Q: The target is the Phage XkdN-like protein from Eubacteriales, possibly a single domain of it: MENKIRIASGVKKIEVNDEGEFISLPVADDNFVVRFYRLMDGIGERAKEIGSEIPEDITGKIEAVEKVVAVEKETKREVDELFGDGTCRKVFGDILPSMDLFVEFFGSLLPFFEEYKQDRMRRMGKYGAERTGSSL

The starting design is a 78-residue minibinder: DYFLLFILRAARRLLRSYRSGSSGQPKSTYQGQAEFIEWLFGKYKDANADAEKSDDDKENVKELKSIIRILIEFLFNN

Modelled complex:
């Protein structure tokens, strides 16, 4: 007798370019999810560190741009570490992405985590929001 | 403030993308982007709760709040 179980893997393949390339999003892997949210939080923390003042002199302006570039490079490295080498190339092409592109990328992925969370709650027997109504 | 400027740039991109018509992206994709932008703005506000803001920063905060309100209306009002 053959014993089998089939468990939804929770790994979503997300198509990220017109060349048919994809990334793997393991939404059921809690360690991955924590690392993803820590990376998102890190974007905000590093952006705060760039500074609140715009230098008046050319040397100071160059240094400010260099800080921005350093944050973008670090973010690129961390994305590739989390999702696998070559991810930023697949998603953004052969560029150093600006921070707003990273925001767009991470924001686009949030619904997949929410979808998995809702599916998990549904499997635990909870109904969705029940509309109130004395007449139900 | 560079953090504020990049949040504002992301918000402008999202609003333009949503208004220009769908590129086949589901509404949830735009909702996720708006949620992250809102979260980042929250981090900016926390970091600058006691800071004196320049006139440029005050104007950028005003614009960002307006864009976020519009995005919330468009994306979460249905």
């Amino acid at each position: 007798m053959e014993n089998k179980i089939r468990i939804a893997s929770g790994v979503k393949k997300i198509e990220v370019n017109d060349e048919g390339e994809f990334i793997s999003l393991p939404v059921a892997d809690d360690n991955f999810v924590v690392r993803f949210y820590r990376l998102m939080d890190g974007i905000g923390e590093r952006a705060k560190e760039i500074g609140s003042e715009i230098p008046e002199d050319i040397t100071g302006k160059i240094e400010a741009v260099e800080k921005v570039v350093a944050v973008e490079k670090e973010t690129k490295r961390e994305v590739d570490e989390l999702f696998g080498d070559g991810t930023c190339r697949k998603v953004f092409g052969d560029i150093l992405p600006s921070m707003d592109l990273f925001v767009e990328f991470f924001g686009s992925l949030l619904p997949f985590f929410e979808e998995y969370k809702q599916d998990r709650m549904r499997r635990m027997g909870k109904y969705g929001a029940e509309r109130t109504g004395s007449s139900l | 403030d560079y953090f504020l400027l990049f949040i504002l740039r992301a918000a402008r991109r999202l609003l333009r993308s949503y208004r220009s018509g769908s590129s086949g992206q589901p509404k949830s994709t735009y909702q996720g982007q708006a949620e992250f932008i809102e979260w980042l703005f929250g981090k900016y506000k926390d970091a600058n709760a006691d800071a004196e803001k320049s006139d440029d920063d005050k104007e950028n905060v005003k614009e960002l709040k307006s864009i976020i309100r519009i995005l919330i209306e468009f994306l979460f009002n249905n």

How does it sit on the target?

A: Every structure and binding effect here is predicted by computation, not measured in a laboratory. Two binder helices lie against a mostly helical surface. On the first, Y2, F3 and F6 cover a patch that includes target A47, I50, V68 and M99. Binder A10 rests against target D100 and V103, while the binder's R9 and R13 form salt bridges to the target's acidic patch at D100 and E104.

On the second helix, binder F36 nestles among target M40, I43, V103 and F106. Binder T29 and Q33 meet target S108, and binder W39 and K43 reach target D41. This design is our first template, the best so far, on which mutations are made.

Q: Would F to E at binder position 74 be a gain or a loss for binding?

A: A predicted gain, so this becomes the template. Position 74 is on the third helix, and neither side chain keeps contact with the target, so the interface doesn't explain the improvement.

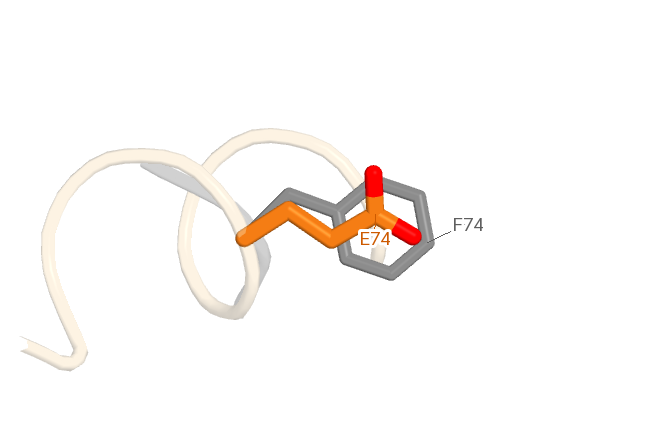
F to E at position 74, with no target residue near enough to draw; close-ups show old side chains in gray, new ones in orange and target residues in blue. Here and below, any dashes link polar atoms that lie close in one sampled model; the discussion ignores those that don't recur across predictions.

Q: Is binding impaired by L to A at position 40?

A: Yes, severely, in the prediction. Binder L40 leans on target V103 from the second helix, and with alanine no reliable bound arrangement emerges. A methyl group is probably too short to fill that hydrophobic space.

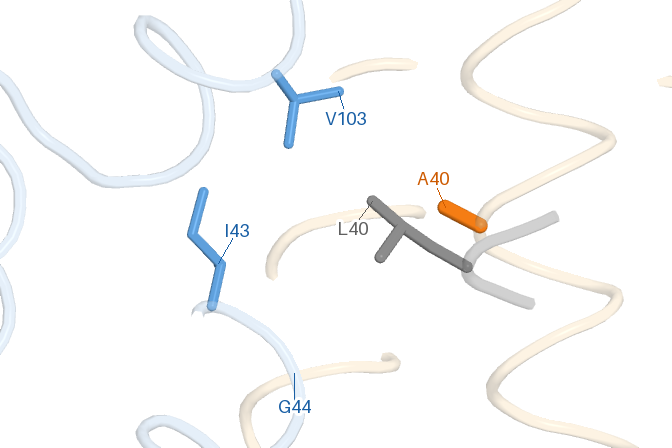
L to A at position 40, with target I43, G44 and V103.

Q: Do Y to F at position 2 and F to Y at position 6 make a better binder?

A: No, a worse one is predicted. Binder position 2 keeps target I50 and V68 but trades M99 for I54 and A64. Position 6 keeps target M99 and gains V68, but gives up I43, A47 and V103. Moving a hydroxyl between the rings seems to rearrange their packing, though this design can't separate the mutations.

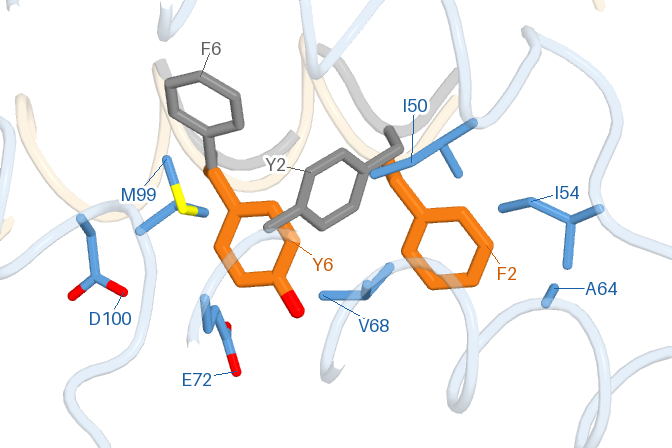
Y to F at position 2 and F to Y at position 6, with target residues including I50, V68 and M99.

Q: What would you expect from T to I at position 29 with E to M at position 38?

A: Expect stronger binding, and both join the template. On the second helix, I29 keeps threonine's contact with target S108 and adds F112, a suitable partner for a hydrophobic side chain. Binder E38 touches target L136 and makes a backbone hydrogen bond to S135, whereas M38 has no lasting partner. The new packing may explain the gain, but neither mutation is tried alone.

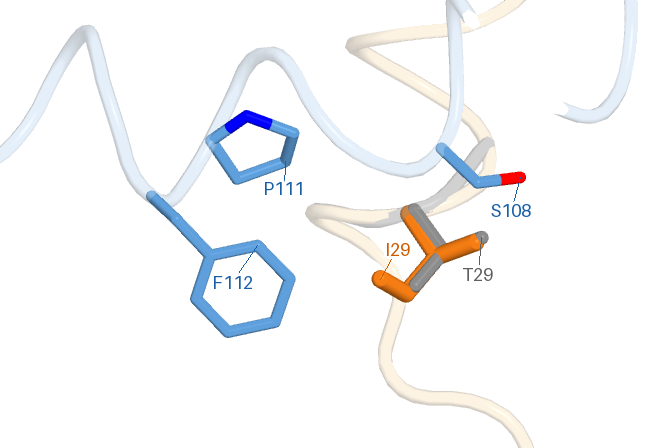
T to I at position 29, with target S108, P111 and F112.

Q: Would R to P at position 13 be a gain or a loss?

A: A large predicted loss. Binder R13 forms salt bridges with target D100 and E104, and the proline design can't be placed with confidence. Proline removes the charge and probably distorts the first helix too.

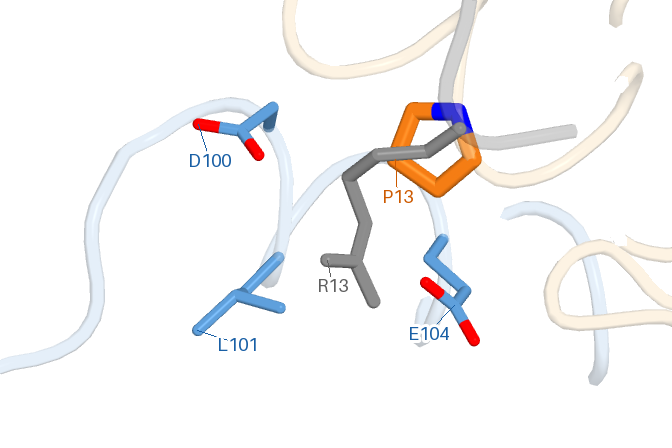
R to P at position 13, overlaid on the template's pose, with target D100, L101 and E104.

Q: Does binding suffer with K to L at position 43?

A: Yes, it's predicted to suffer badly. Binder K43, on the second helix, pairs with target D41, while leucine leaves the binding position uncertain. An uncharged side chain can't make that salt bridge, which likely matters here.

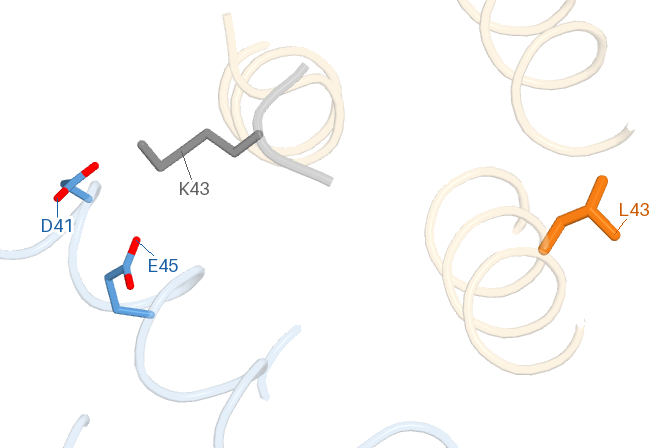
K to L at position 43, overlaid on the template's pose, with target D41 and E45.

Q: Do G to Y at position 32 and E to Y at position 35 improve the binder?

A: No, it's modelled as far worse, with no convincing fit. On the second helix, G32 just grazes target G107, L110 and P111, and E35 has no regular partner. A ring may not fit where glycine sits, but either mutation could be responsible.

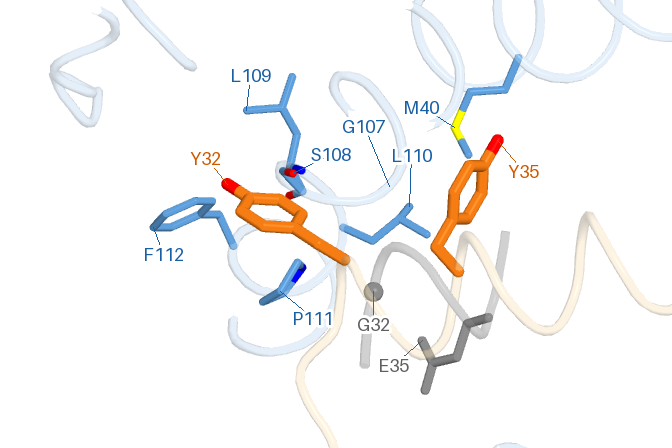
G to Y at position 32 and E to Y at position 35, overlaid on the template's pose, with target residues including G107, L110 and P111.

Q: What should I expect from F to Y at position 6 alone?

A: Expect much weaker binding. Binder F6 sits among target I43, A47, M99 and V103, but Y6 holds no steady contact and the binder lies differently. That nonpolar pocket probably accommodates the added hydroxyl poorly, consistent with the earlier paired design.

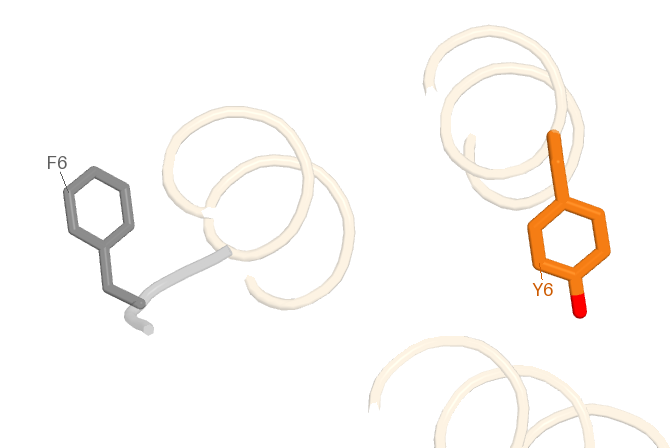
F to Y at position 6, with the template overlaid on this design's pose and no target residue in range.

Q: Is A to E at position 10 a gain or a loss?

A: A heavy computed loss. Binder A10 tucks against target D100 and V103; with glutamate, the binder changes pose and this position loses contact. A longer, negative side chain likely crowds the spot and repels the aspartate.

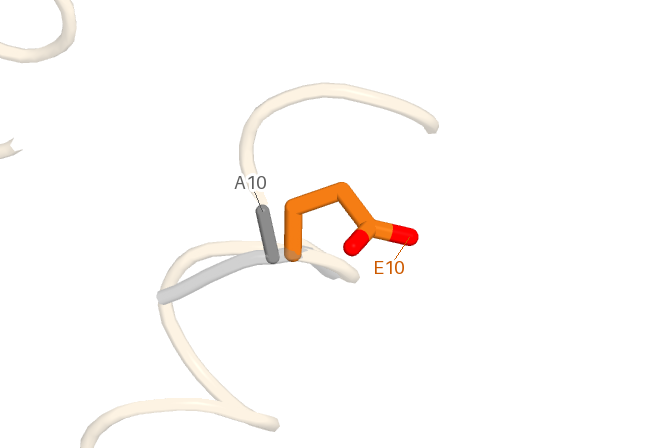
A to E at position 10, with the template overlaid on this design's pose and no target residue in range.

Q: Is binding impaired by G to S at position 32?

A: Yes, greatly, by prediction. Instead of brushing target G107, L110 and P111, the residue hydrogen-bonds to target E72 and the backbone of L96. But the binder has shifted: its D1 loses a backbone hydrogen bond to target S52, and its F3 and F6 lose target G44 and I43, respectively. Even serine seems too large for the original fit.

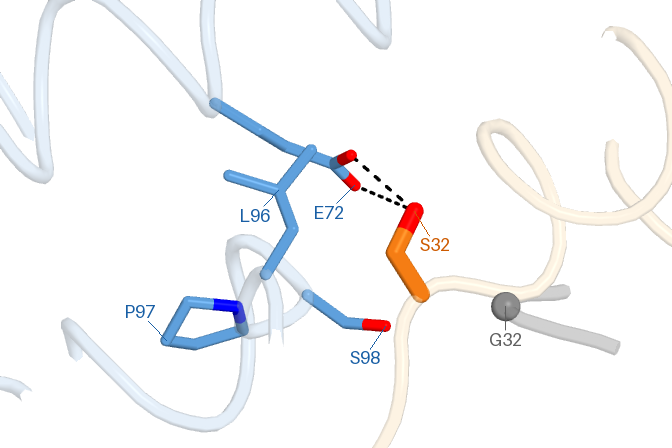
G to S at position 32, with the template overlaid on this design's pose, near target E72, L96, P97 and S98.

Q: Do F to A at position 36 and I to V at position 37 make a better binder?

A: No, a far worse one is predicted, with no dependable placement. Binder F36 contacts target M40, I43, V103, F106 and G107, while binder I37 only skims target V103. Both mutations remove hydrophobic bulk, and this design can't apportion the damage.

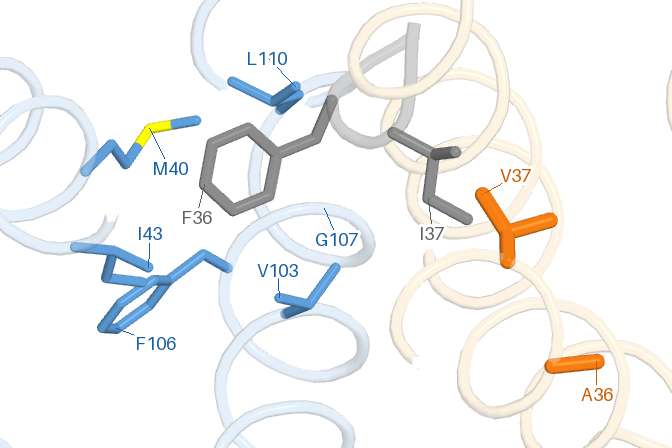
F to A at position 36 and I to V at position 37, overlaid on the template's pose, with target residues including M40, V103 and F106.

Q: What would you expect from D to V at position 1?

A: Expect far weaker binding. Binder D1, in the opening loop, rests on target S52 and shares a backbone hydrogen bond with it. The valine design has no clear docking position. Valine has the same backbone groups, so the contacts don't fully explain this.

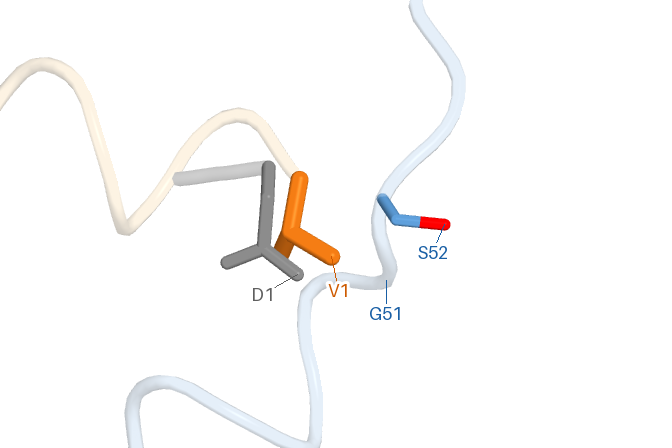
D to V at position 1, overlaid on the template's pose, with target G51 and S52.

Q: Would F to V at position 36 be a gain or a loss?

A: A major predicted loss. The ring spans the hollow lined by target M40, I43, V103 and F106, and valine yields no trustworthy complex. Although hydrophobic, valine probably lacks the reach, and it favors helices less.

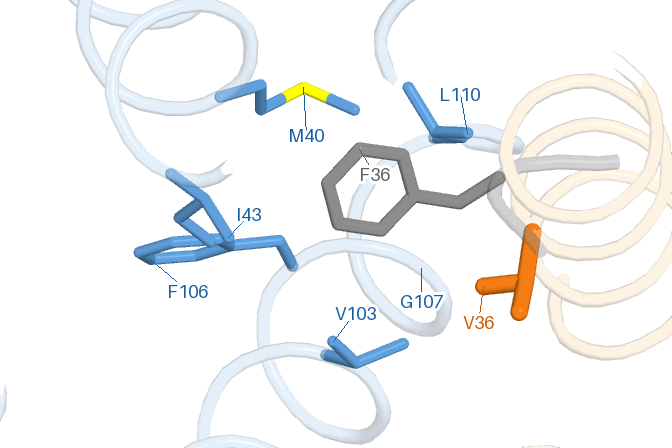
F to V at position 36, overlaid on the template's pose, with target residues including M40, I43, V103 and F106.

Q: Is binding hurt by W to Y at position 39?

A: Yes, the predicted drop is steep. Binder W39 lies against target M40 and D41, whereas Y39 keeps no contact and the binder sits differently. The smaller ring may cover too little of that surface.

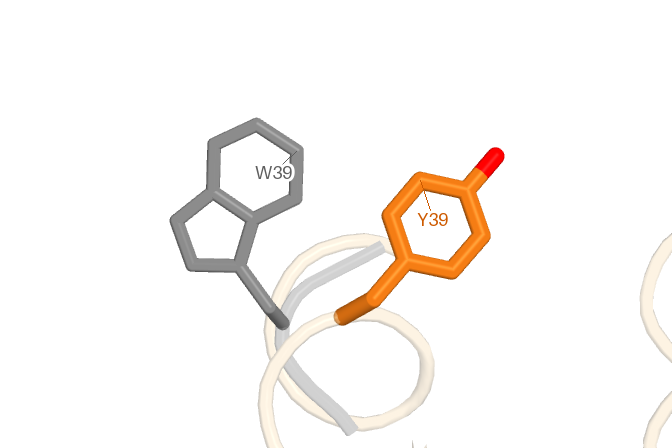
W to Y at position 39, with the template overlaid on this design's pose and no target residue in range.

Q: Does D to L at position 1 improve the binder?

A: No, it's computed to be far worse. Where aspartate meets target S52, leucine, like valine, leaves the pose unresolved. Aspartate often stabilizes the start of a helix, which might explain both results, though the contacts don't show it.

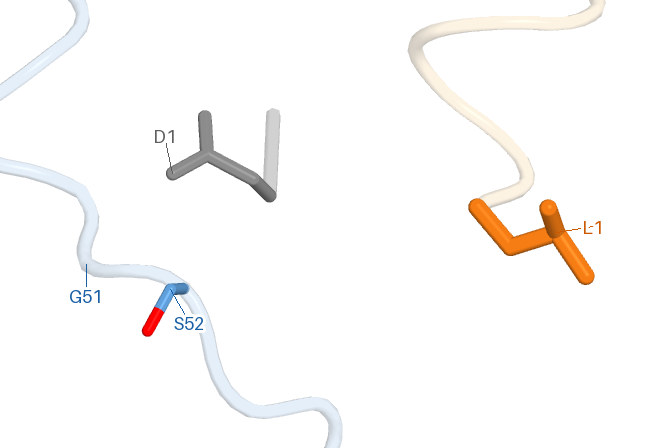
D to L at position 1, overlaid on the template's pose, with target G51 and S52.

Q: What should I expect from R to M at position 13?

A: Expect weaker binding. Arginine's salt bridges give way to glancing contacts with target D100, L101 and E104. Methionine suits a helix, perhaps why it costs less than proline, but it offers those acids no positive charge.

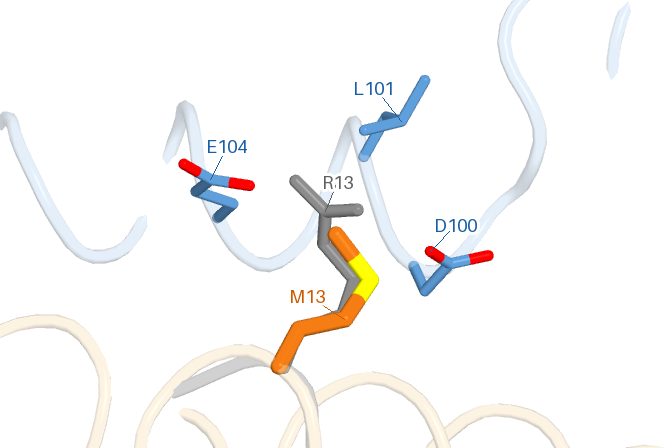
R to M at position 13, with target D100, L101 and E104.

Q: Would F to M at position 6 be a gain or a loss?

A: A predicted gain, and it enters the template. Binder M6 keeps phenylalanine's partners, target I43, A47, M99 and V103. Binder Y2 gains a backbone hydrogen bond with target G51, while binder D1 loses its bond to target S52 and binder R9 its salt bridge to target D100. A flexible, nonpolar chain may settle into the pocket more comfortably than either ring.

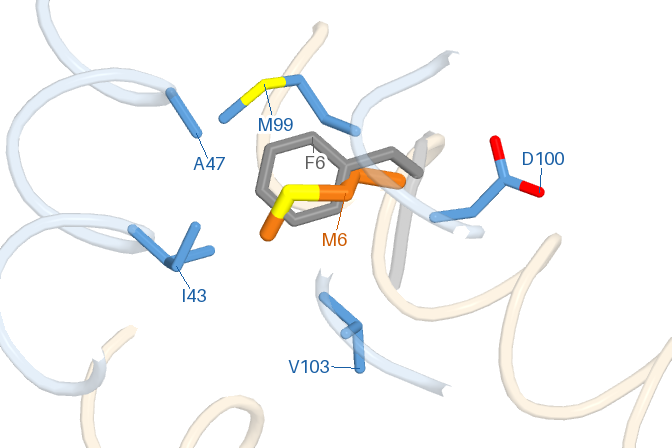
F to M at position 6, with target I43, A47, M99, D100 and V103.

Q: Is binding impaired by I to P at position 29?

A: Yes, sharply, in the model. Binder I29 touches target S108 and F112, but P29 has no stable contact and the pose changes. Proline may lose that packing or disturb the second helix.

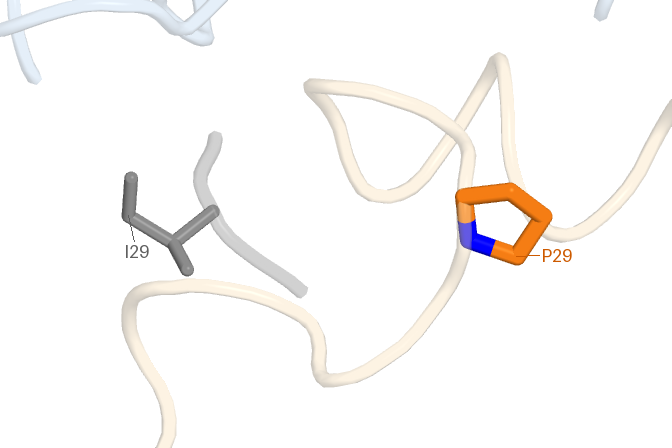
I to P at position 29, with the template overlaid on this design's pose and no target residue in range.

Q: Which design is best overall?

A: The one combining F to M at position 6, T to I at position 29, E to M at position 38 and F to E at position 74. It is predicted to bind far better than the start, with a confidently modelled interface.

Its sequence is: DYFLLMILRAARRLLRSYRSGSSGQPKSIYQGQAEFIMWLFGKYKDANADAEKSDDDKENVKELKSIIRILIEELFNN

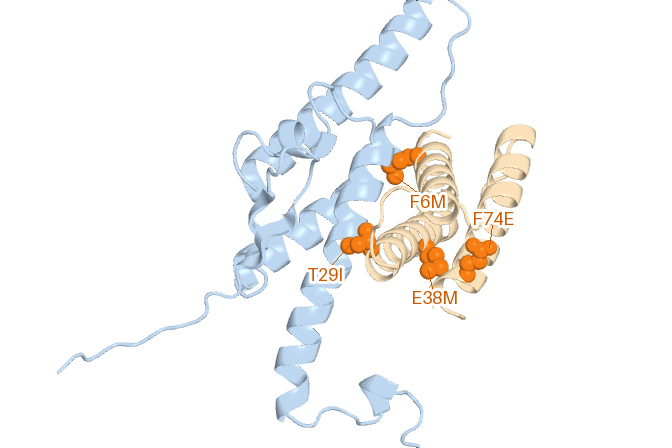
The whole final complex, with the target pale blue, the binder pale orange and side chains that differ from the start as orange spheres.

Q: What does this target want from a binder?

A: The predictions favor well-fitted hydrophobic side chains around target M40, I43, M99 and V103: methionine at binder position 6, with bulky F36, W39 and L40. Binder Y2 and F3 extend that packing, I29 reaches target F112, and binder Q33 hydrogen-bonds to target G107 and S108. They also favor positive charges at binder positions 13 and 43, facing target E104 and D41, tiny residues at binder positions 10 and 32, and, for less clear reasons, aspartate at 1 and glutamate at 74.

On the binder, they argue against tyrosine at 6, proline at 13 or 29, shrinking the hydrophobic anchors, removing those positive charges, and enlarging the small residues that lie close to the target.